Engineer: A phenylalanine on a strand, with a helix alongside, marks our site on a sugar ABC transporter permease from unclassified Cyanobacteriota.

The target, possibly a single domain, is: MKVTISLNDPDLSDEALQRYVEALVPQVKEVDGVEDATLVPFNQALAVAGMTPKSVGGFLIGAMQAEVNFENIGKLWNFLKDRLANKSLEAAFEAPDGRKFTGKANNQEDFEFLMQQAEEFFKA

The starting nanobody is: QVQLVESGGGLVQAGGSLRLSCAASGASYTIYSVTWFRQAPGKEREFVAAVKWSDGSTTYLPSVKGRFTISRDNAKNTVYLQMSSLKPEDTAVYYCGGLFGSLDDPHLVTFYWGQGTQVTVSS

Predicted starting complex, target first:
Amino acid sequence: MKVTISLNDPDLSDEALQRYVEALVPQVKEVDGVEDATLVPFNQALAVAGMTPKSVGGFLIGAMQAEVNFENIGKLWNFLKDRLANKSLEAAFEAPDGRKFTGKANNQEDFEFLMQQAEEFFKA
Amino acid sequence: QVQLVESGGGLVQAGGSLRLSCAASGASYTIYSVTWFRQAPGKEREFVAAVKWSDGSTTYLPSVKGRFTISRDNAKNTVYLQMSSLKPEDTAVYYCGGLFGSLDDPHLVTFYWGQGTQVTVSS
């Protein structure tokens, strides 16, 4: 399963937000069940609906992408909720069967609920 | 893109009634389901009621079953939560959330939420 997370923080510049995400990527890679994690290339981001077309160094600002085993996706959520409490985000999930789930969370409670809805959608 | 807007919240005495509305706006979508949630200060967000578009089926939190009714108006793309026999424990911010399909990509489903509407039930 491919997961794309795009963060927003009105208190950060584009460069500061990108440094924050750059620091998160190696931590996400160490979450159990995460097979890979990277920044999102700008031209790949143009294929994802709803994303802002801004870049730094060829990457979409505020975005990361992870390849996650679905059985461990809850561990990724628990990691992210502790790191995203003061930020809003957009998330996109793509299952191998082609099903896609997207949503926006404006705070930590929205994020937790969004993740529960994603898990329920893909279990069906 | 879809926006959800809640309305109809307010202050009401115990035993009273309110009707909440969740209006969907935007273009190029289908509705899969709409769910009402609530969150009281210092508590986790709680499921209240849901309606599925495929078969019209409804589901309720046990503590509100028989007092709350979820319904829909397809012409207005609006979901209602009729709340009756209100208790002080029903005091919360009520949020609607919905699963929407894209007419442009049949594999894409998106979850949207509203901003919430306050319901206060005085004793």
């Amino acid at each position: 399963m491919k997961v794309t997370i795009s963060l927003n923080d009105p208190d950060l510049s584009d460069e500061a937000l990108q440094r924050y995400v750059e620091a998160l990527v190696p931590q996400v890679k160490e979450v159990d069940g995460v097979e890979d994690a990277t920044l999102v290339p700008f031209n790949q981001a143009l294929a994802v609906a709803g994303m802002t077309p801004k870049s730094v160094g060829g990457f979409l600002i505020g975005a990361m992408q992870a390849e996650v085993n679905f059985e461990n996706i809850g561990k990724l959520w628990n990691f992210l909720k502790d790191r995203l409490a003061n930020k809003s985000l957009e998330a996109a999930f793509e299952a191998p069967d082609g099903r896609k789930f997207t949503g926006k969370a404006n705070n930590q409670e929205d994020f937790e609920f969004l993740m529960q809805q994603a898990e329920e959608f893909f279990k069906a | 893109q879809v926006q959800l807007v809640e309305s109809g919240g307010g202050l009401v005495q115990a035993g009273g009634s309110l009707r909440l509305s969740c209006a969907a706006s935007g273009a190029s979508y289908t509705i899969y389901s709409v769910t009402w949630f609530r969150q009281a200060p210092g508590k986790e967000r709680e499921f209240v009621a849901a309606v599925k578009w495929s078969d019209g089926s409804t589901t309720y939190l046990p503590s509100v079953k028989g007092r709350f009714t979820i319904s829909r108006d397809n012409a207005k793309n609006t979901v209602y939560l009729q709340m009756s026999s209100l208790k002080p424990e029903d005091t919360a911010v009520y949020y609607c959330g919905g699963l929407f399909g894209s007419l442009d990509d049949p594999h894409l489903v998106t979850f949207y939420w509203g901003q919430g509407t306050q319901v206060t039930v005085s004793s």

How do they meet?

Analyst: All structures and binding effects here are computed predictions, not laboratory measurements. Numbering runs sequentially along each chain, without an antibody scheme.

In the binder's CDR3 loop, H107, V109 and F111 form backbone hydrogen bonds with target K100 and T102, either side of that phenylalanine, F101. Binder F111 also reaches the target helix, as do framework residues F37, R45 and W113.

Engineer: The first candidate mutates the binder with H107Y, T110Y and F111D. H107 touches target G98 and K100, T110 hydrogen-bonds to target T102, and F111 lies against target F101, F113, L114 and Q117. What happens?

Analyst: It comes out far behind in the prediction, with no reliable pose. Burying a charged aspartate among hydrophobic side chains is probably costly, though the tyrosines may contribute.

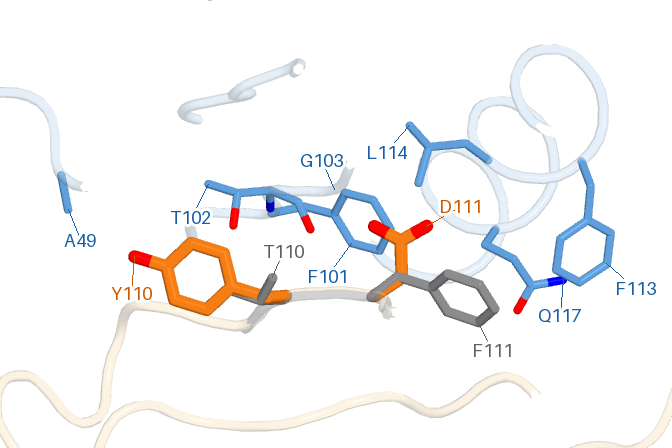
F111D and T110Y are overlaid on the earlier pose, with old side chains gray, new ones orange and target residues, including F101, T102 and F113, blue. In every panel, a dashed line is a polar contact in that particular model; the text goes by what most predictions agree on, which may be fewer bonds.

Engineer: What about V109Y, T110S and F111I? V109 rests on target F121, T110 on target T102, and F111 spans strand and helix.

Analyst: Predicted affinity is far lower than at the start, and the binder cannot be placed confidently. Tyrosine may crowd the valine's space while isoleucine underfills the ring's.

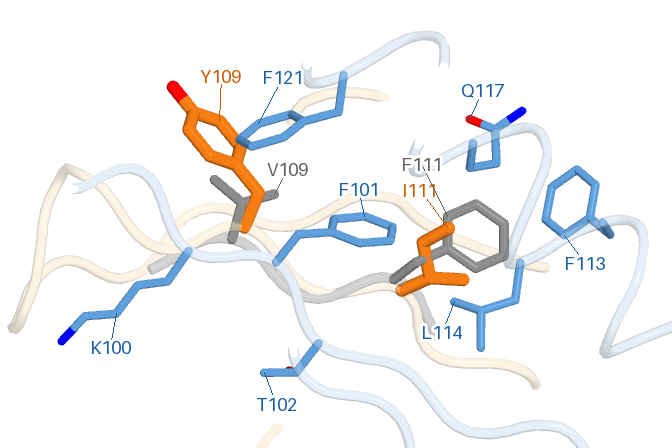
F111I and V109Y are shown with target F101, F113, L114 and F121.

Engineer: And D55E with H107R? D55, in CDR2, has no stable target contact, while H107 sits against target G98.

Analyst: This comes out ahead in the prediction and becomes the best design so far. R107 keeps the histidine's contacts and adds a hydrogen bond to the backbone of target D97. Arginine's reach may help, although E55, still without contacts, cannot be excluded.

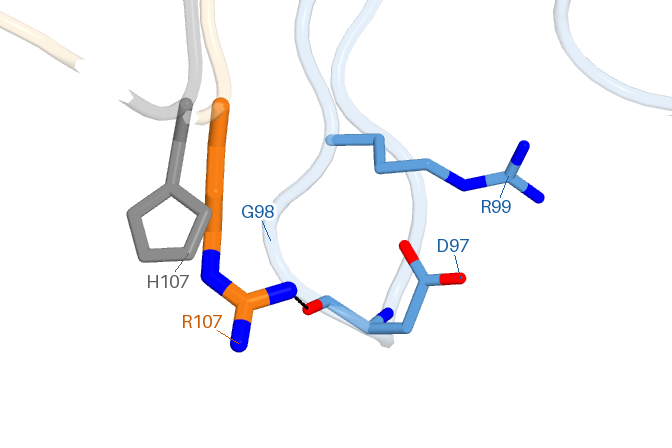
H107R is shown beside target D97, G98 and R99.

Engineer: On that design, what do S57K and L99M do? S57 has no lasting target contact, and L99 touches target F101.

Analyst: Predicted affinity is higher, so both carry forward. M99 touches target F101, Q117 and F121, K57 makes no steady contact, and binder T110 loses its packing against target T102. Flexible methionine plausibly fills the space between strand and helix better, though its effect is not isolated.

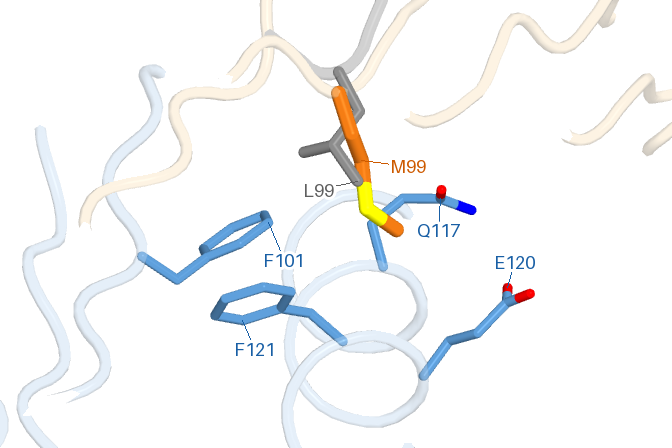
L99M is shown with target F101, Q117, E120 and F121.

Engineer: Next are R107E and F111Y. R107 contacts target D97, G98 and K100, and the F111 ring now meets target F101, L114 and Q117.

Analyst: The pair falls behind the best design so far in the prediction. E107 loses the bond to target D97, while Y111 keeps the ring's contacts and adds target F113. Glutamate may be repelled by that aspartate, or the added hydroxyl may suit the hydrophobic patch poorly.

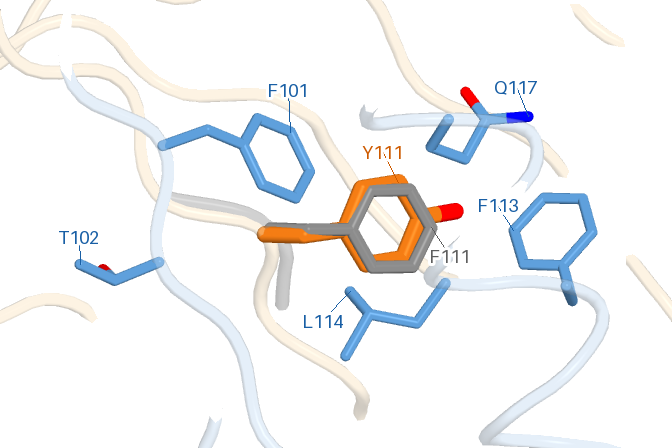
F111Y is shown among target F101, F113, L114 and Q117.

Engineer: How about T30Y in CDR1, with S102P and L103P in CDR3? None of the old residues touches the target consistently.

Analyst: The candidate comes out ahead in the prediction and is now the best design so far. The new residues make no steady contact either. Binder R107 shifts from target G98 to R99, and binder K52 and D105 lose salt bridges to target E120 and K100, respectively. These contacts don't explain the gain, though prolines might stiffen the loop in a useful shape.

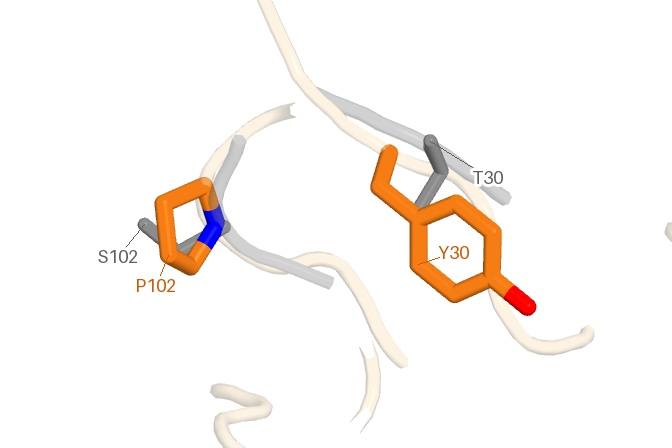
T30Y and S102P are shown, with no target residue near enough to draw.

Engineer: From there, take Y32W, T110A and F111L. Y32 leans on target F121, T110 grazes target T102, and F111 meets target F101, L114 and Q117.

Analyst: Predicted affinity is much lower. W32 keeps target F121, A110 only brushes the strand, and L111 trades target Q117 for F113. Leucine may fill this space less well than a flat ring, but the mutations cannot be separated.

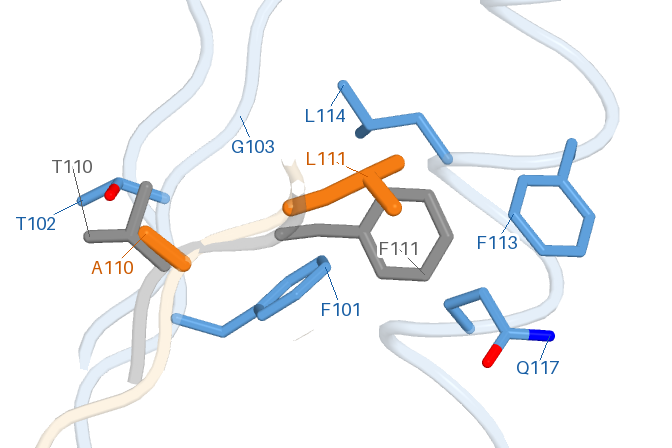
F111L and T110A are shown with target F101, T102, F113 and L114.

Engineer: What of Y32I and R107V, where the old side chains touch target F121 and R99, respectively?

Analyst: They land far behind in the prediction. I32 loses its target contact, and V107 keeps its backbone bond but leans on target K100 instead of R99. Binder W113 also loses its hydrogen bond to target K104. Shorter, branched side chains may fit these spots poorly.

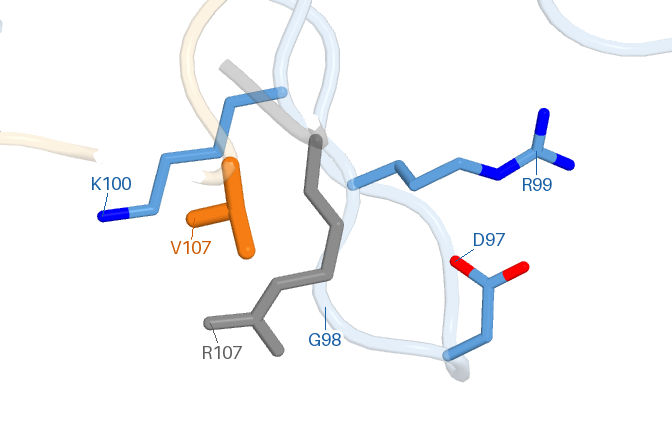
R107V is shown beside target D97, G98, R99 and K100.

Engineer: And P106L with V109F? P106 just brushes target F121, while V109 nestles against target F101 and F121.

Analyst: Predicted affinity is far lower. F109 keeps the backbone bonds and target F121 but loses target F101, and L106 has no stable contact. Binder Y32 and M99 lose target F121 and Q117, respectively, suggesting that the larger ring displaces its neighbours. Removing proline could also loosen the loop.

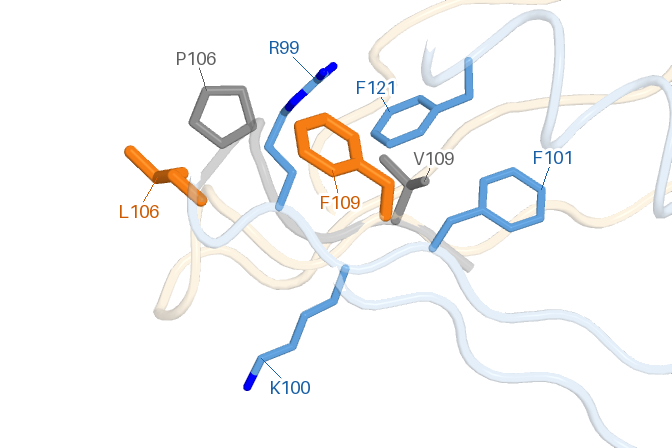
V109F and P106L are shown with target R99, K100, F101 and F121.

Engineer: Consider V109N and F111H. Both old residues touch target F101 and pair with the strand's backbone.

Analyst: That candidate comes out far behind in the prediction, without a dependable pose. Both replacements are more polar, and probably pay to shed water against a largely hydrophobic surface.

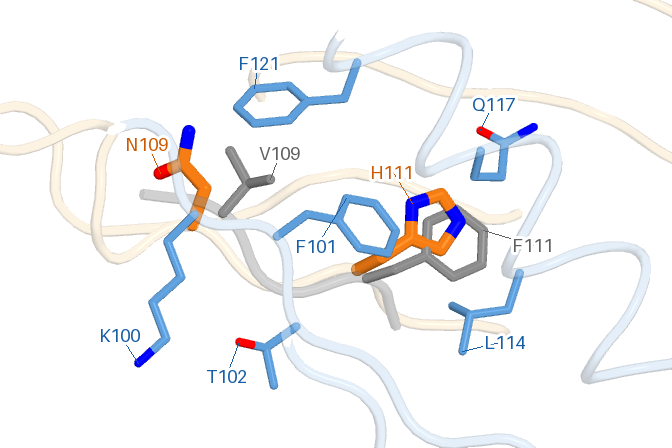
F111H and V109N are overlaid on the earlier pose near target F101, L114 and F121.

Engineer: Now Y32L, R107W and F111L. The old side chains touch target F121, target R99 and the patch around target F101, respectively.

Analyst: The result is much lower predicted affinity. L32 loses its contact, W107 covers target G98 and R99, and L111 loses target L114. Binder M99 also lets go of target F121. Thinner packing against the helix may outweigh what tryptophan adds.

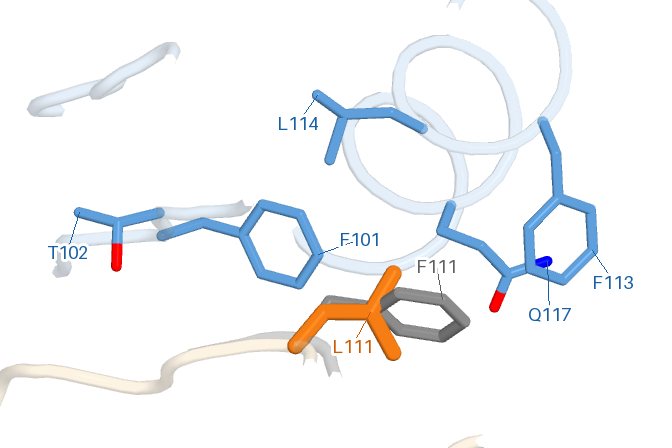
F111L is shown with target F101, F113, L114 and Q117.

Engineer: What follows from P106F, R107W and V109N? P106 skims target F121, R107 lies along target R99, and V109 touches target F101 and F121.

Analyst: In the prediction it ends up far behind, and no trustworthy pose emerges. Asparagine at binder position 109 is again a suspect, now with F111 intact, although two bulky additions could also distort the loop.

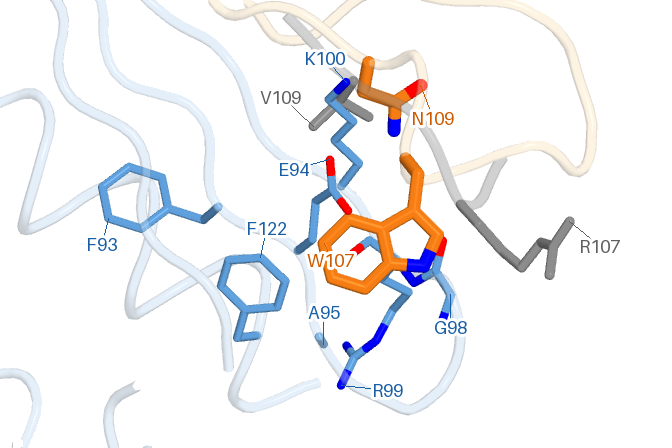
R107W and V109N are overlaid on the earlier pose near target G98, R99, K100 and F122.

Engineer: How do Y32E, R107T and F111Q fare? Y32 contacts target F121, R107 target R99, and F111 target F101, L114 and Q117.

Analyst: Predicted affinity is far lower, with the binder's placement uncertain. Exchanging two aromatic rings for polar chains likely removes hydrophobic packing.

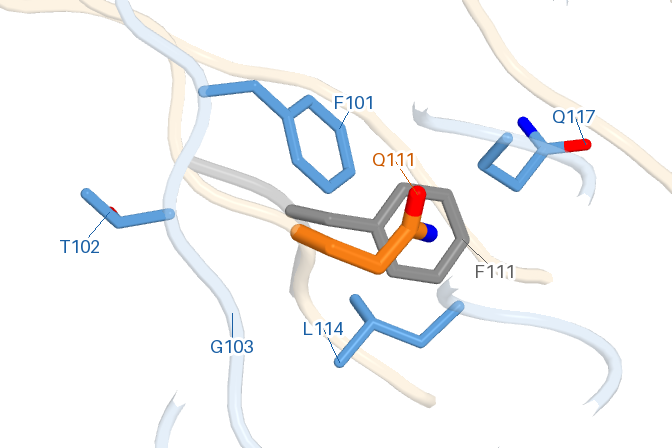
F111Q is shown with target F101, T102, L114 and Q117.

Engineer: And T110R with F111K? T110 hardly reaches target T102, while F111 sits between target F101 and the helix.

Analyst: This pair comes out far behind in the prediction and yields no convincing pose. Lysine would put a charge in the hydrophobic patch, which seems no more welcome than aspartate's, though R110 may share the blame.

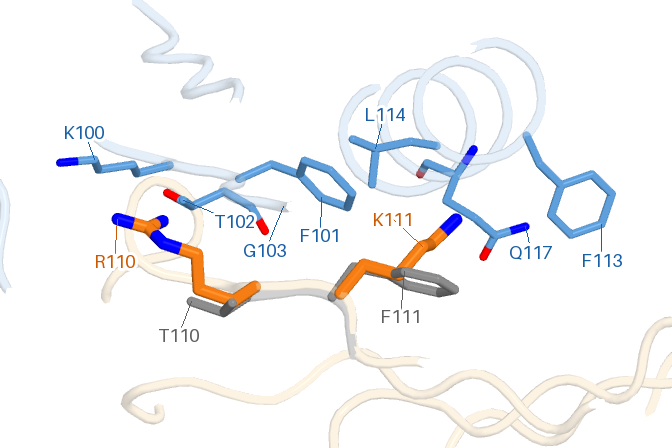
F111K and T110R are overlaid on the earlier pose near target K100, F101, T102 and L114.

Engineer: What about Y32R and R107L? Again, the old side chains rest on target F121 and R99.

Analyst: Predicted affinity is about unchanged, and neither mutation is kept. R32 has no steady contact, while L107 covers target G98 and R99 and retains the backbone bond. Binder D105 regains its salt bridge with target K100. Gains may offset losses, so neither Y32 nor a positive charge at binder position 107 looks indispensable.

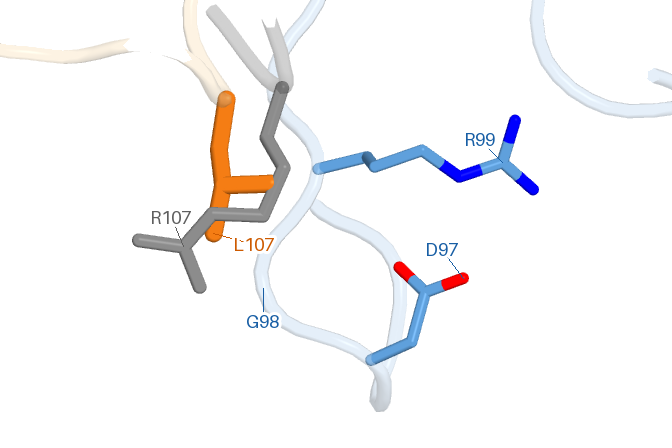
R107L is shown beside target D97, G98 and R99.

Engineer: And Y32D with F111I? Y32 touches target F121, and F111 touches target F101, L114 and Q117.

Analyst: The prediction puts it far behind, with no reliable pose. Isoleucine is hydrophobic, so shape may matter too at binder position 111, although an aspartate near target F121 could also hurt.

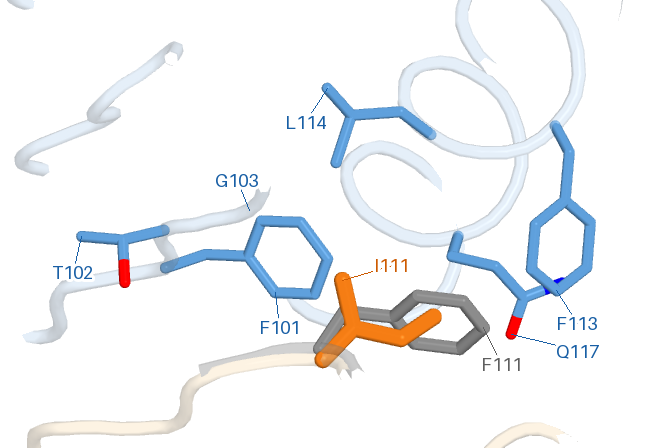
F111I is shown with target F101, F113, L114 and Q117.

Engineer: Which design is best overall?

Analyst: The one carrying T30Y, D55E, S57K, L99M, S102P, L103P and H107R. Its predicted affinity is far higher than the starting nanobody's, and its interface is modelled with confidence.

Its sequence is: QVQLVESGGGLVQAGGSLRLSCAASGASYYIYSVTWFRQAPGKEREFVAAVKWSEGKTTYLPSVKGRFTISRDNAKNTVYLQMSSLKPEDTAVYYCGGMFGPPDDPRLVTFYWGQGTQVTVSS

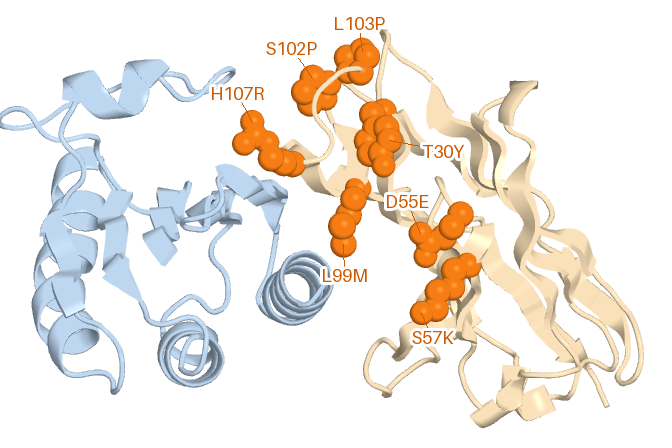
The final complex is shown with the target pale blue, the binder pale orange and the mutated side chains as orange spheres.

Engineer: So what does this target want from a binder?

Analyst: The predictions favor a CDR3 whose positions 107, 109 and 111 pair backbone to backbone with target K100 and T102, while hydrophobic side chains cover target F101 and the neighbouring helix. In the binder, that means phenylalanine at 111, compact valine at 109 and probably methionine at 99. Arginine suits 107, with leucine apparently tolerated, and prolines at 102 and 103 may help indirectly.

Around that core, binder Y32 touches target F121, and binder F37 and W113 cover target F113. Binder Q39 hydrogen-bonds to target E109, and binder R45 forms a salt bridge with target D110.

The predictions disfavor charged, polar or aliphatic replacements for binder F111, bulky or polar ones for V109, and possibly acidic or short branched residues at 107. Every candidate combines mutations, so these preferences for single positions remain inferences.